# Nanobody variants against a Rieske domain-containing protein

Target, a Rieske domain-containing protein from the Terrabacteria group: MALQFACKVSDLDAGEATCVTLPDGDGKAIKVAVVRDSDGIFHAIGDTCSHGDVPLSEGDVEDGTIECWGHGAQFDLETGQPTLPATEPVPVYELTLDGDDVLVDVDASK

Starting nanobody (VHH): QVQLVESGGGLVQPGGSLRLSCAASGFPSGEFSKYTMGWFRQAPGQGLEAVAAITRSGDFAYYADSVKGRFTISRDNSKNTLYLQMNSLRAEDTAVYYCAASRRGTIRYLYLADYWGQGTLVTVSS

Folding the sequences together gives this model.
Amino acid sequence: MALQFACKVSDLDAGEATCVTLPDGDGKAIKVAVVRDSDGIFHAIGDTCSHGDVPLSEGDVEDGTIECWGHGAQFDLETGQPTLPATEPVPVYELTLDGDDVLVDVDASK
Amino acid sequence: QVQLVESGGGLVQPGGSLRLSCAASGFPSGEFSKYTMGWFRQAPGQGLEAVAAITRSGDFAYYADSVKGRFTISRDNSKNTLYLQMNSLRAEDTAVYYCAASRRGTIRYLYLADYWGQGTLVTVSS
Repeated sequence: MALQFACKVSDLDAGEATCVTLPDGDGKAIKVAVVRDSDGIFHAIGDTCSHGDVPLSEGDVEDGTIECWGHGAQFDLETGQPTLPATEPVPVYELTLDGDDVLVDVDASK
Repeated sequence: QVQLVESGGGLVQPGGSLRLSCAASGFPSGEFSKYTMGWFRQAPGQGLEAVAAITRSGDFAYYADSVKGRFTISRDNSKNTLYLQMNSLRAEDTAVYYCAASRRGTIRYLYLADYWGQGTLVTVSS
């Protein structure tokens, strides 16, 4: 349950996303999509689309969602809940801002 | 002003190989890597067909069924260049090949890409 540095606030404009890899408590590499939504709010979700293993950070950010690059499933940035064709949610991780630092806890999913 | 310029087309025998390049210019520093990119083709008298697409980072690619296993899309974000390696070419691959770039990530939006090249002709003939 440790917040880790993921990226700078200044690395992302509104509507942008990036993938960062962070170790979990066991040292396993976790791919995280850090998303700045259209309102400028930061979210951290699992980067792997549950439908097709496509990086979600490569998709489009719209209206509190991120749309999968491949088949257009949309994932709610607050809940991780999908639209078809995806049927399984993605993890949503705890995220905190500390000045210009975006911090994420990959061991604390919502 | 952003421009995409394709090169590497030409005449090749069936079973041959070609490597297409798409050089991008006019992007501000760092902006090329923010675009999903792809290759389209149009044979004479046919509609535009998506051939391959690649994510902004270059880590994931889509291929049309007709080219899977024969074509490889790649990009070099440090050189602002997109590539298409075409192996085992067939007569039905004859077409004008176009490079496209879209700020929208989802692959279907490449048909509405922000920038298009003018095309390079590939002819596969005995």

The site on the target combines acidic residues, including helix residue E58 and strand residues D60, E62 and E67, with loops that present V54, P55, W69, G70 and H71. Numbering is sequential along each chain and follows no antibody scheme. All structures and binding outcomes here are computed, not measured.

## Trial 1

A53->D + R56->Y + Y109->Q ranks far worse than the starting design. No reliable pose emerges. Originally, binder A53 lies against target W69, R56 forms a salt bridge with target E58, and Y109 makes little contact. Adding an acid and removing a base plausibly suits this acidic site poorly.

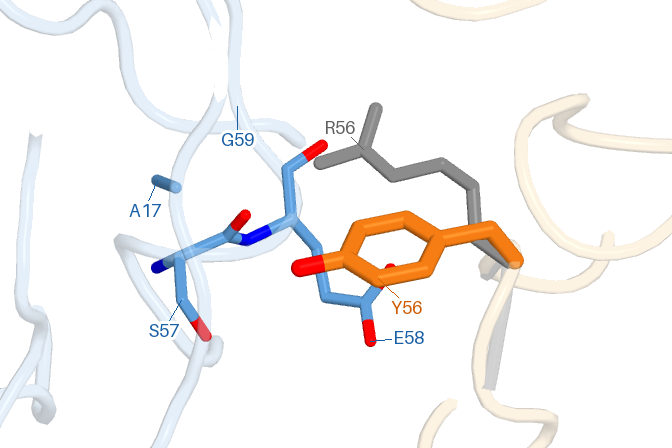
R56->Y, overlaid on the earlier pose, shows the old side chain in gray, the new in orange, and target S57, E58 and G59 in blue. Here and below, any dashes link polar atoms that lie close in one sampled model; the text counts only contacts that most of the models share.

## Trial 2

R56->W + G105->R scores far below the start. Tryptophan cannot reproduce the salt bridge from binder R56 to target E58, while arginine adds bulk where the CDR3 backbone hydrogen-bonds to target D60 and W69. Either could contribute, but the new pose is uncertain.

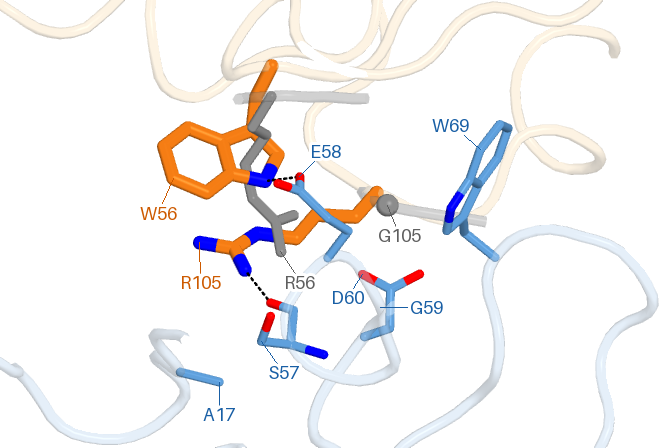
R56->W + G105->R is shown with target E58, G59, D60 and W69.

## Trial 3

With G105->V + T106->Y, computed binding falls sharply from the start. The original binder residues both hydrogen-bond to target D60, and T106 also bonds to target E67. Larger side chains may crowd this close approach, although the variant cannot be placed with confidence.

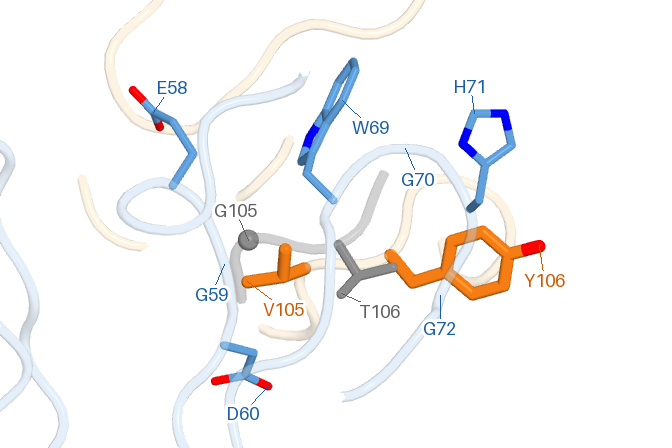
G105->V + T106->Y appears beside target D60, W69, G70 and H71.

## Trial 4

K34->Y + T55->M + T106->K is predicted to bind far worse than the start. The mutations replace a CDR1 lysine paired with target E16, a CDR2 threonine resting on target E58 and W69, and a CDR3 threonine bonded to target D60 and E67. The new contacts are unresolved, and no single mutation can be blamed.

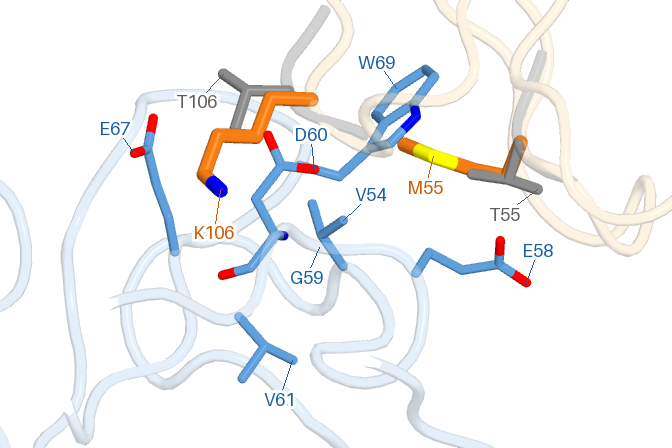
T55->M + T106->K is overlaid on the earlier pose near target E58, D60, E67 and W69.

## Trial 5

After T36->K + R56->I + F60->L, the modelled interface deteriorates greatly relative to the start. Binder T36 originally hydrogen-bonds to target W69, and F60 covers target V54, P55 and W69. No dependable pose results, perhaps because the tryptophan's surroundings change just as the charge of binder R56 disappears.

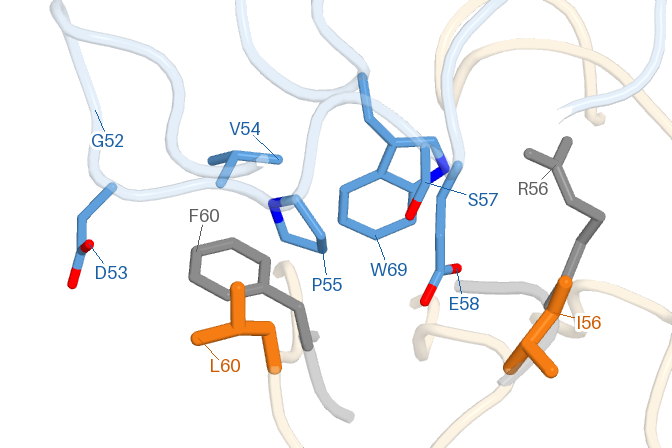
R56->I + F60->L is shown with target V54, P55, E58 and W69.

## Trial 6

T36->V + G105->A + I107->R ranks worse than the start. Valine lacks the hydroxyl of binder T36, a hydrogen-bond partner of target W69. Arginine puts a charge where binder I107 makes nonpolar contact with target W69 and G70. Both are possible costs, though the pose is too uncertain to confirm them.

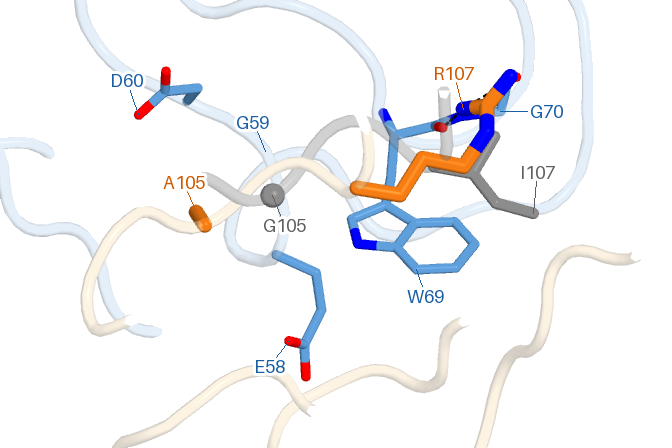
G105->A + I107->R appears with target D60, W69 and G70.

## Trial 7

R104->H + G105->F scores below the start, which remains the best design so far. Binder R104 forms salt bridges with target D60 and E62, which a shorter, mostly neutral histidine is unlikely to keep. Phenylalanine also adds a large ring next door. The variant has no trustworthy pose.

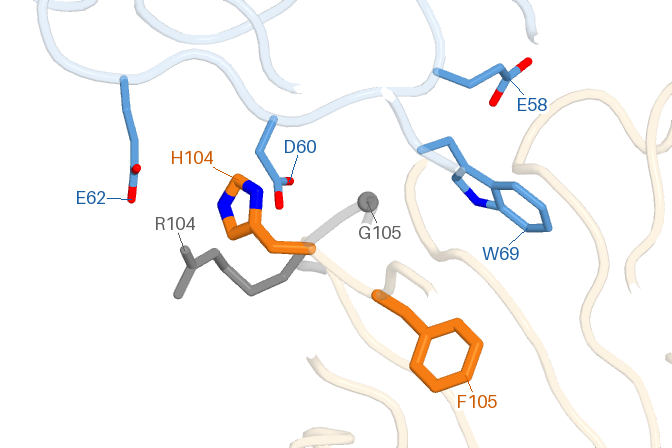
R104->H + G105->F is overlaid on the earlier pose beside target D60, E62 and W69.

## Trial 8

F60->Y + T106->S is predicted to bind better than the start, and both mutations are carried forward. Binder Y60 keeps the ring contacts with target V54, P55 and W69. Binder S106 still hydrogen-bonds to target E67 and, through its backbone, to target D60, but loses the side-chain bond to the latter. These contacts do not explain the gain.

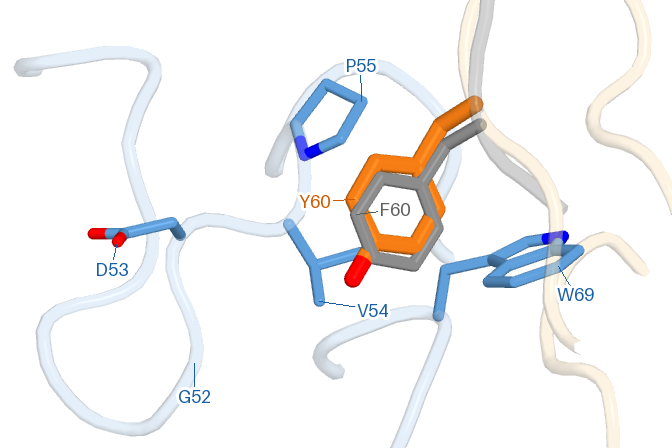
F60->Y is shown with target V54, P55 and W69.

## Trial 9

R56->T + R108->H ranks far worse than the best design so far, from trial 8. The two arginines form salt bridges with target E58 and E67, respectively, and binder R56 also hydrogen-bonds to the target backbone from S57 to G59. Losing both charges may be why no convincing pose remains.

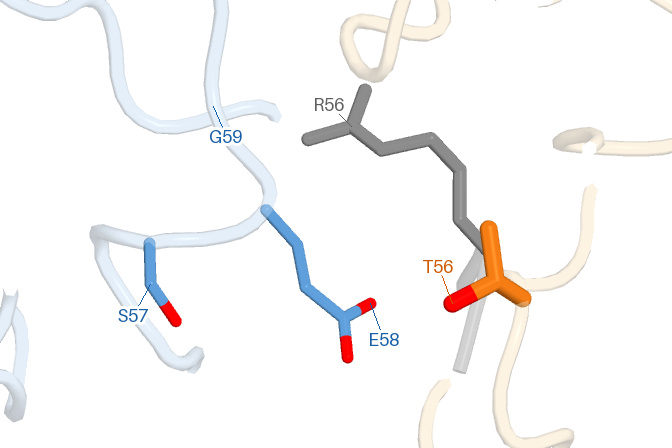
R56->T appears beside target S57, E58 and G59.

## Trial 10

With R56->N + G105->R, computed binding goes down relative to trial 8. Binder N56 only grazes target E58. Binder R105 keeps its backbone hydrogen bonds and rests against target G59 and D60, while neighbouring R104 loses its packing there. Arginine thus fits at 105, but apparently does not offset the losses.

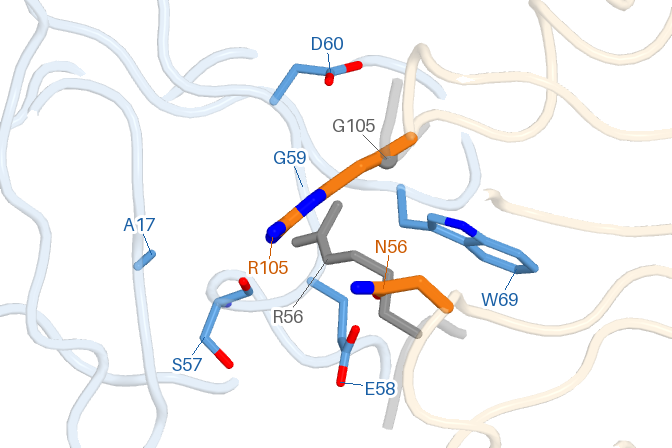
R56->N + G105->R is shown with target E58, G59, D60 and W69.

## Trial 11

G105->R + I107->L scores below the trial 8 design. Binder R105 adds hydrogen bonds to the backbone of target G15 and G59, and S106 gains one to target D60. However, binder L107 keeps target W69 while losing G70, and binder R56 loses backbone-mediated bonds with target S57 and E58. The added arginine may disturb CDR2 nearby.

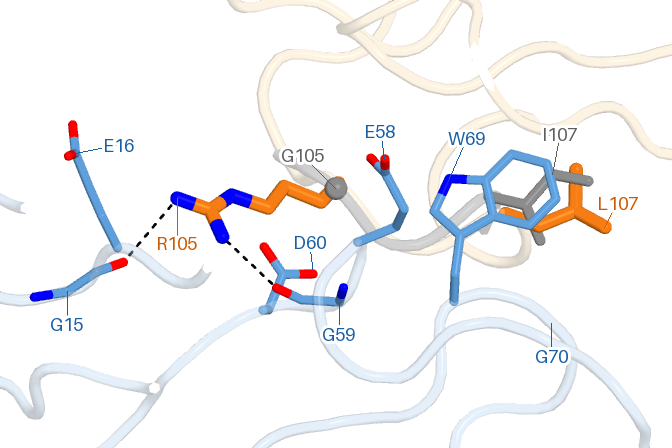
G105->R + I107->L appears with target G15, G59, D60, W69 and G70.

## Trial 12

T36->S + Y60->I + S106->K is predicted to bind far worse than the trial 8 design. Two binder residues touching target W69 shrink, one losing its ring, and a long lysine replaces the serine bonded to target E67. The pose is unreliable, but as in trial 4, a positive charge at 106 does not rescue the combination.

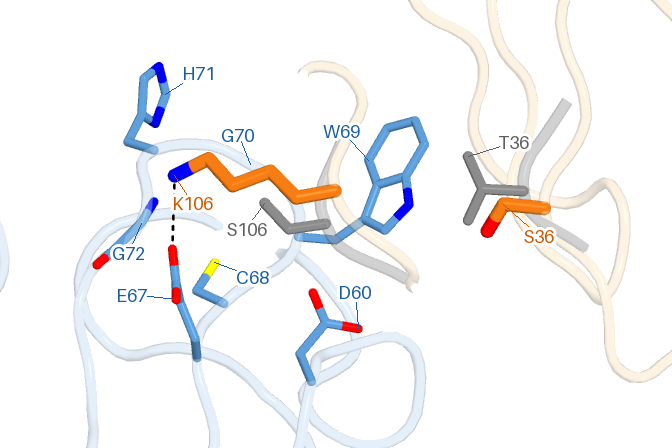
T36->S + S106->K is shown beside target D60, E67 and W69.

## Trial 13

T55->S + Y109->L ranks about level with the trial 8 design and is not kept. Binder S55 retains contact with target W69 but not E58, and binder L109 remains peripheral. Binder R56 loses its salt bridge to target E58, while Y60 and R108 gain packing against target E58 and E67, respectively. Gains and losses appear to balance.

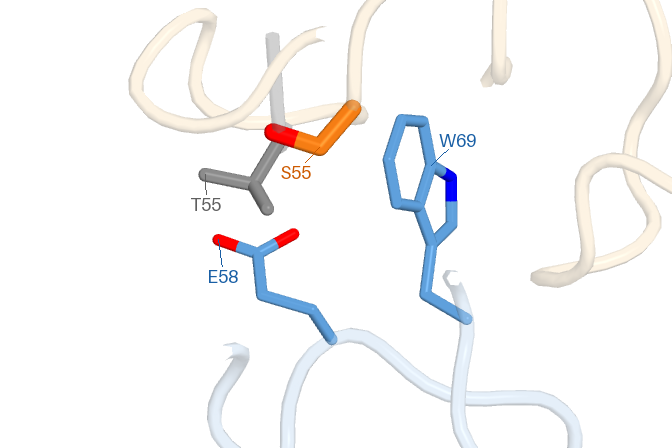
T55->S appears with target E58 and W69.

## Trial 14

With D59->L + G105->A + R108->L, the modelled interface improves over trial 8, making this the best design so far. Binder A105 keeps its backbone bonds and adds packing against target G59 and D60. Binder L108 trades a salt bridge with target E67 for contact with H71, while binder L59 only brushes target E58.

Elsewhere, binder R104 gains a salt bridge to target E67, and S106 now touches target W69. Binder R56 gains a salt bridge to target D60 but loses some backbone-mediated bonds. The benefit may come from adding nonpolar contact while the acids stay paired, though no mutation is isolated.

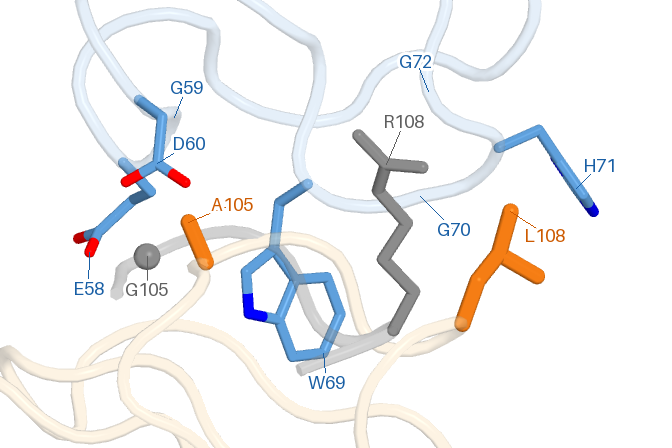
G105->A + R108->L is shown with target G59, D60, W69 and H71.

## Trial 15

L59->D + S102->N leaves computed binding essentially unchanged, so the trial 14 design stays. Binder D59 brings a like charge near target E58, and position 102 makes no stable contact with either side chain. This suggests that leucine at binder position 59 is not the main source of the preceding gain.

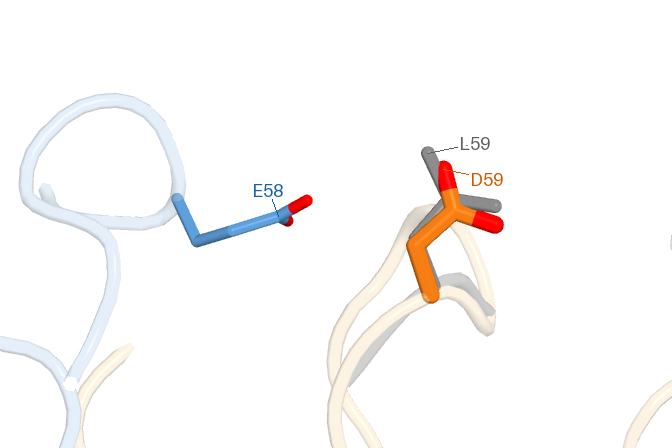
L59->D appears beside target E58.

## Trial 16

T55->S + L108->Y scores far below the trial 14 design. There, binder T55 hydrogen-bonds to target E58 and touches W69, while binder L108 rests on target H71. Serine at 55 is tolerated in trial 13, casting suspicion on the bulky tyrosine, but the background differs and the new pose is uncertain.

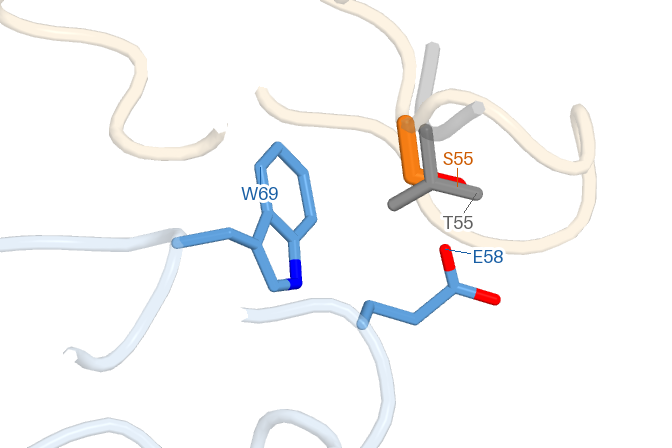
T55->S is shown with target E58 and W69.

## Trial 17

S57->T + Y60->F ranks better than the trial 14 design, and both mutations are kept. Binder T57 preserves the hydrogen bond to target E58 and adds packing against it, plausibly through its extra methyl group. Binder F60 covers target V54, P55 and W69 just as tyrosine does. The new contact is threonine's, but either mutation may contribute.

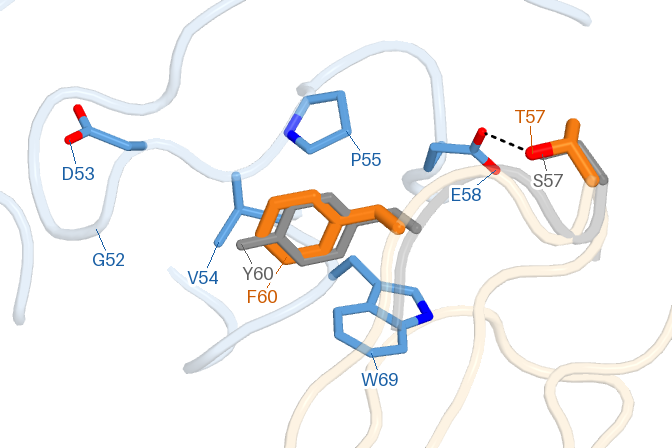
S57->T + Y60->F appears with target V54, P55, E58 and W69.

## Trial 18

After A53->I + Y109->L, computed binding drops steeply from the trial 17 design. In that design, binder A53 touches target W69, and Y109 both hydrogen-bonds to and lies against target E67. Isoleucine may crowd the tryptophan, and leucine has no hydroxyl to offer. No reliable pose distinguishes these explanations.

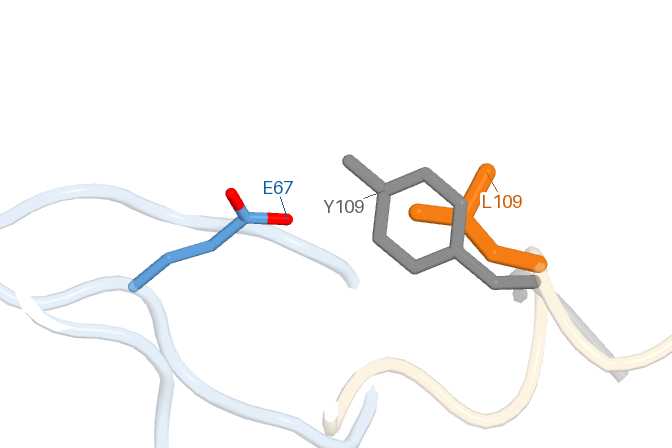
Y109->L is shown beside target E67.

## Trial 19

T55->V + R56->L is predicted to bind far worse than the trial 17 design. Binder V55 preserves the packing against target E58 and W69. Binder L56 makes a backbone hydrogen bond to target E58, but the salt bridge to target D60 is gone. The lost charge is the likelier cause, consistent with the other replacements of this arginine.

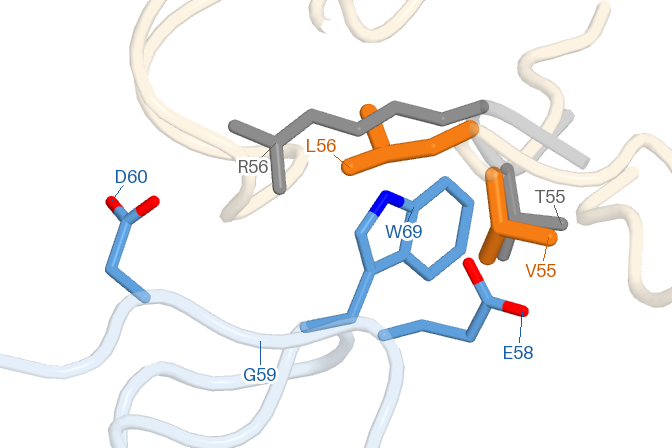
T55->V + R56->L appears with target E58, G59, D60 and W69.

## The final design and what the target favors

The best design overall comes from trial 17 and differs from the start by S57->T + D59->L + G105->A + T106->S + R108->L. It ranks far better than the start, and its interface is predicted with moderate confidence.

Final nanobody: QVQLVESGGGLVQPGGSLRLSCAASGFPSGEFSKYTMGWFRQAPGQGLEAVAAITRTGLFAYYADSVKGRFTISRDNSKNTLYLQMNSLRAEDTAVYYCAASRRASILYLYLADYWGQGTLVTVSS

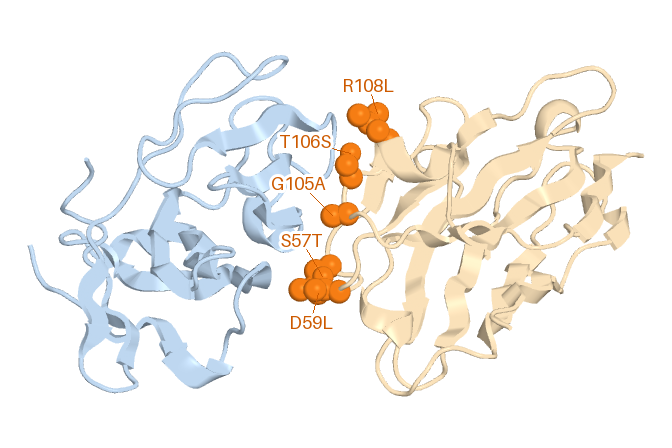
The final complex shows the target in pale blue, the binder in pale orange, and side chains that differ from the start as orange spheres.

The predictions favor a binder that surrounds target W69 with small residues at T36, A53, T55 and S106, aromatic rings at positions 60 and 62, and a nonpolar I107 whose backbone bonds to the target's. Either phenylalanine or tyrosine serves at 60. Alanine at binder 105 and leucine at 108 add packing against target G59 and D60, and H71, respectively.

For the acidic patch, they favor arginine at binder 56, paired with target D60, and at binder 104, paired with target D60, E62 and E67. Hydroxyl-bearing binder residues T57 and Y109 add hydrogen bonds to target E58 and E67.

They disfavor replacing binder R56, removing the ring at 60, enlarging 53, going beyond alanine in size at 105, or placing lysine or tyrosine at 106. Every variant with such a change ranks worse, although always alongside other mutations, so these preferences remain inferences. Extra positive charge alone does not appear sufficient: the predictions favor it where it reaches the target's acids without disturbing the close fit around the tryptophan.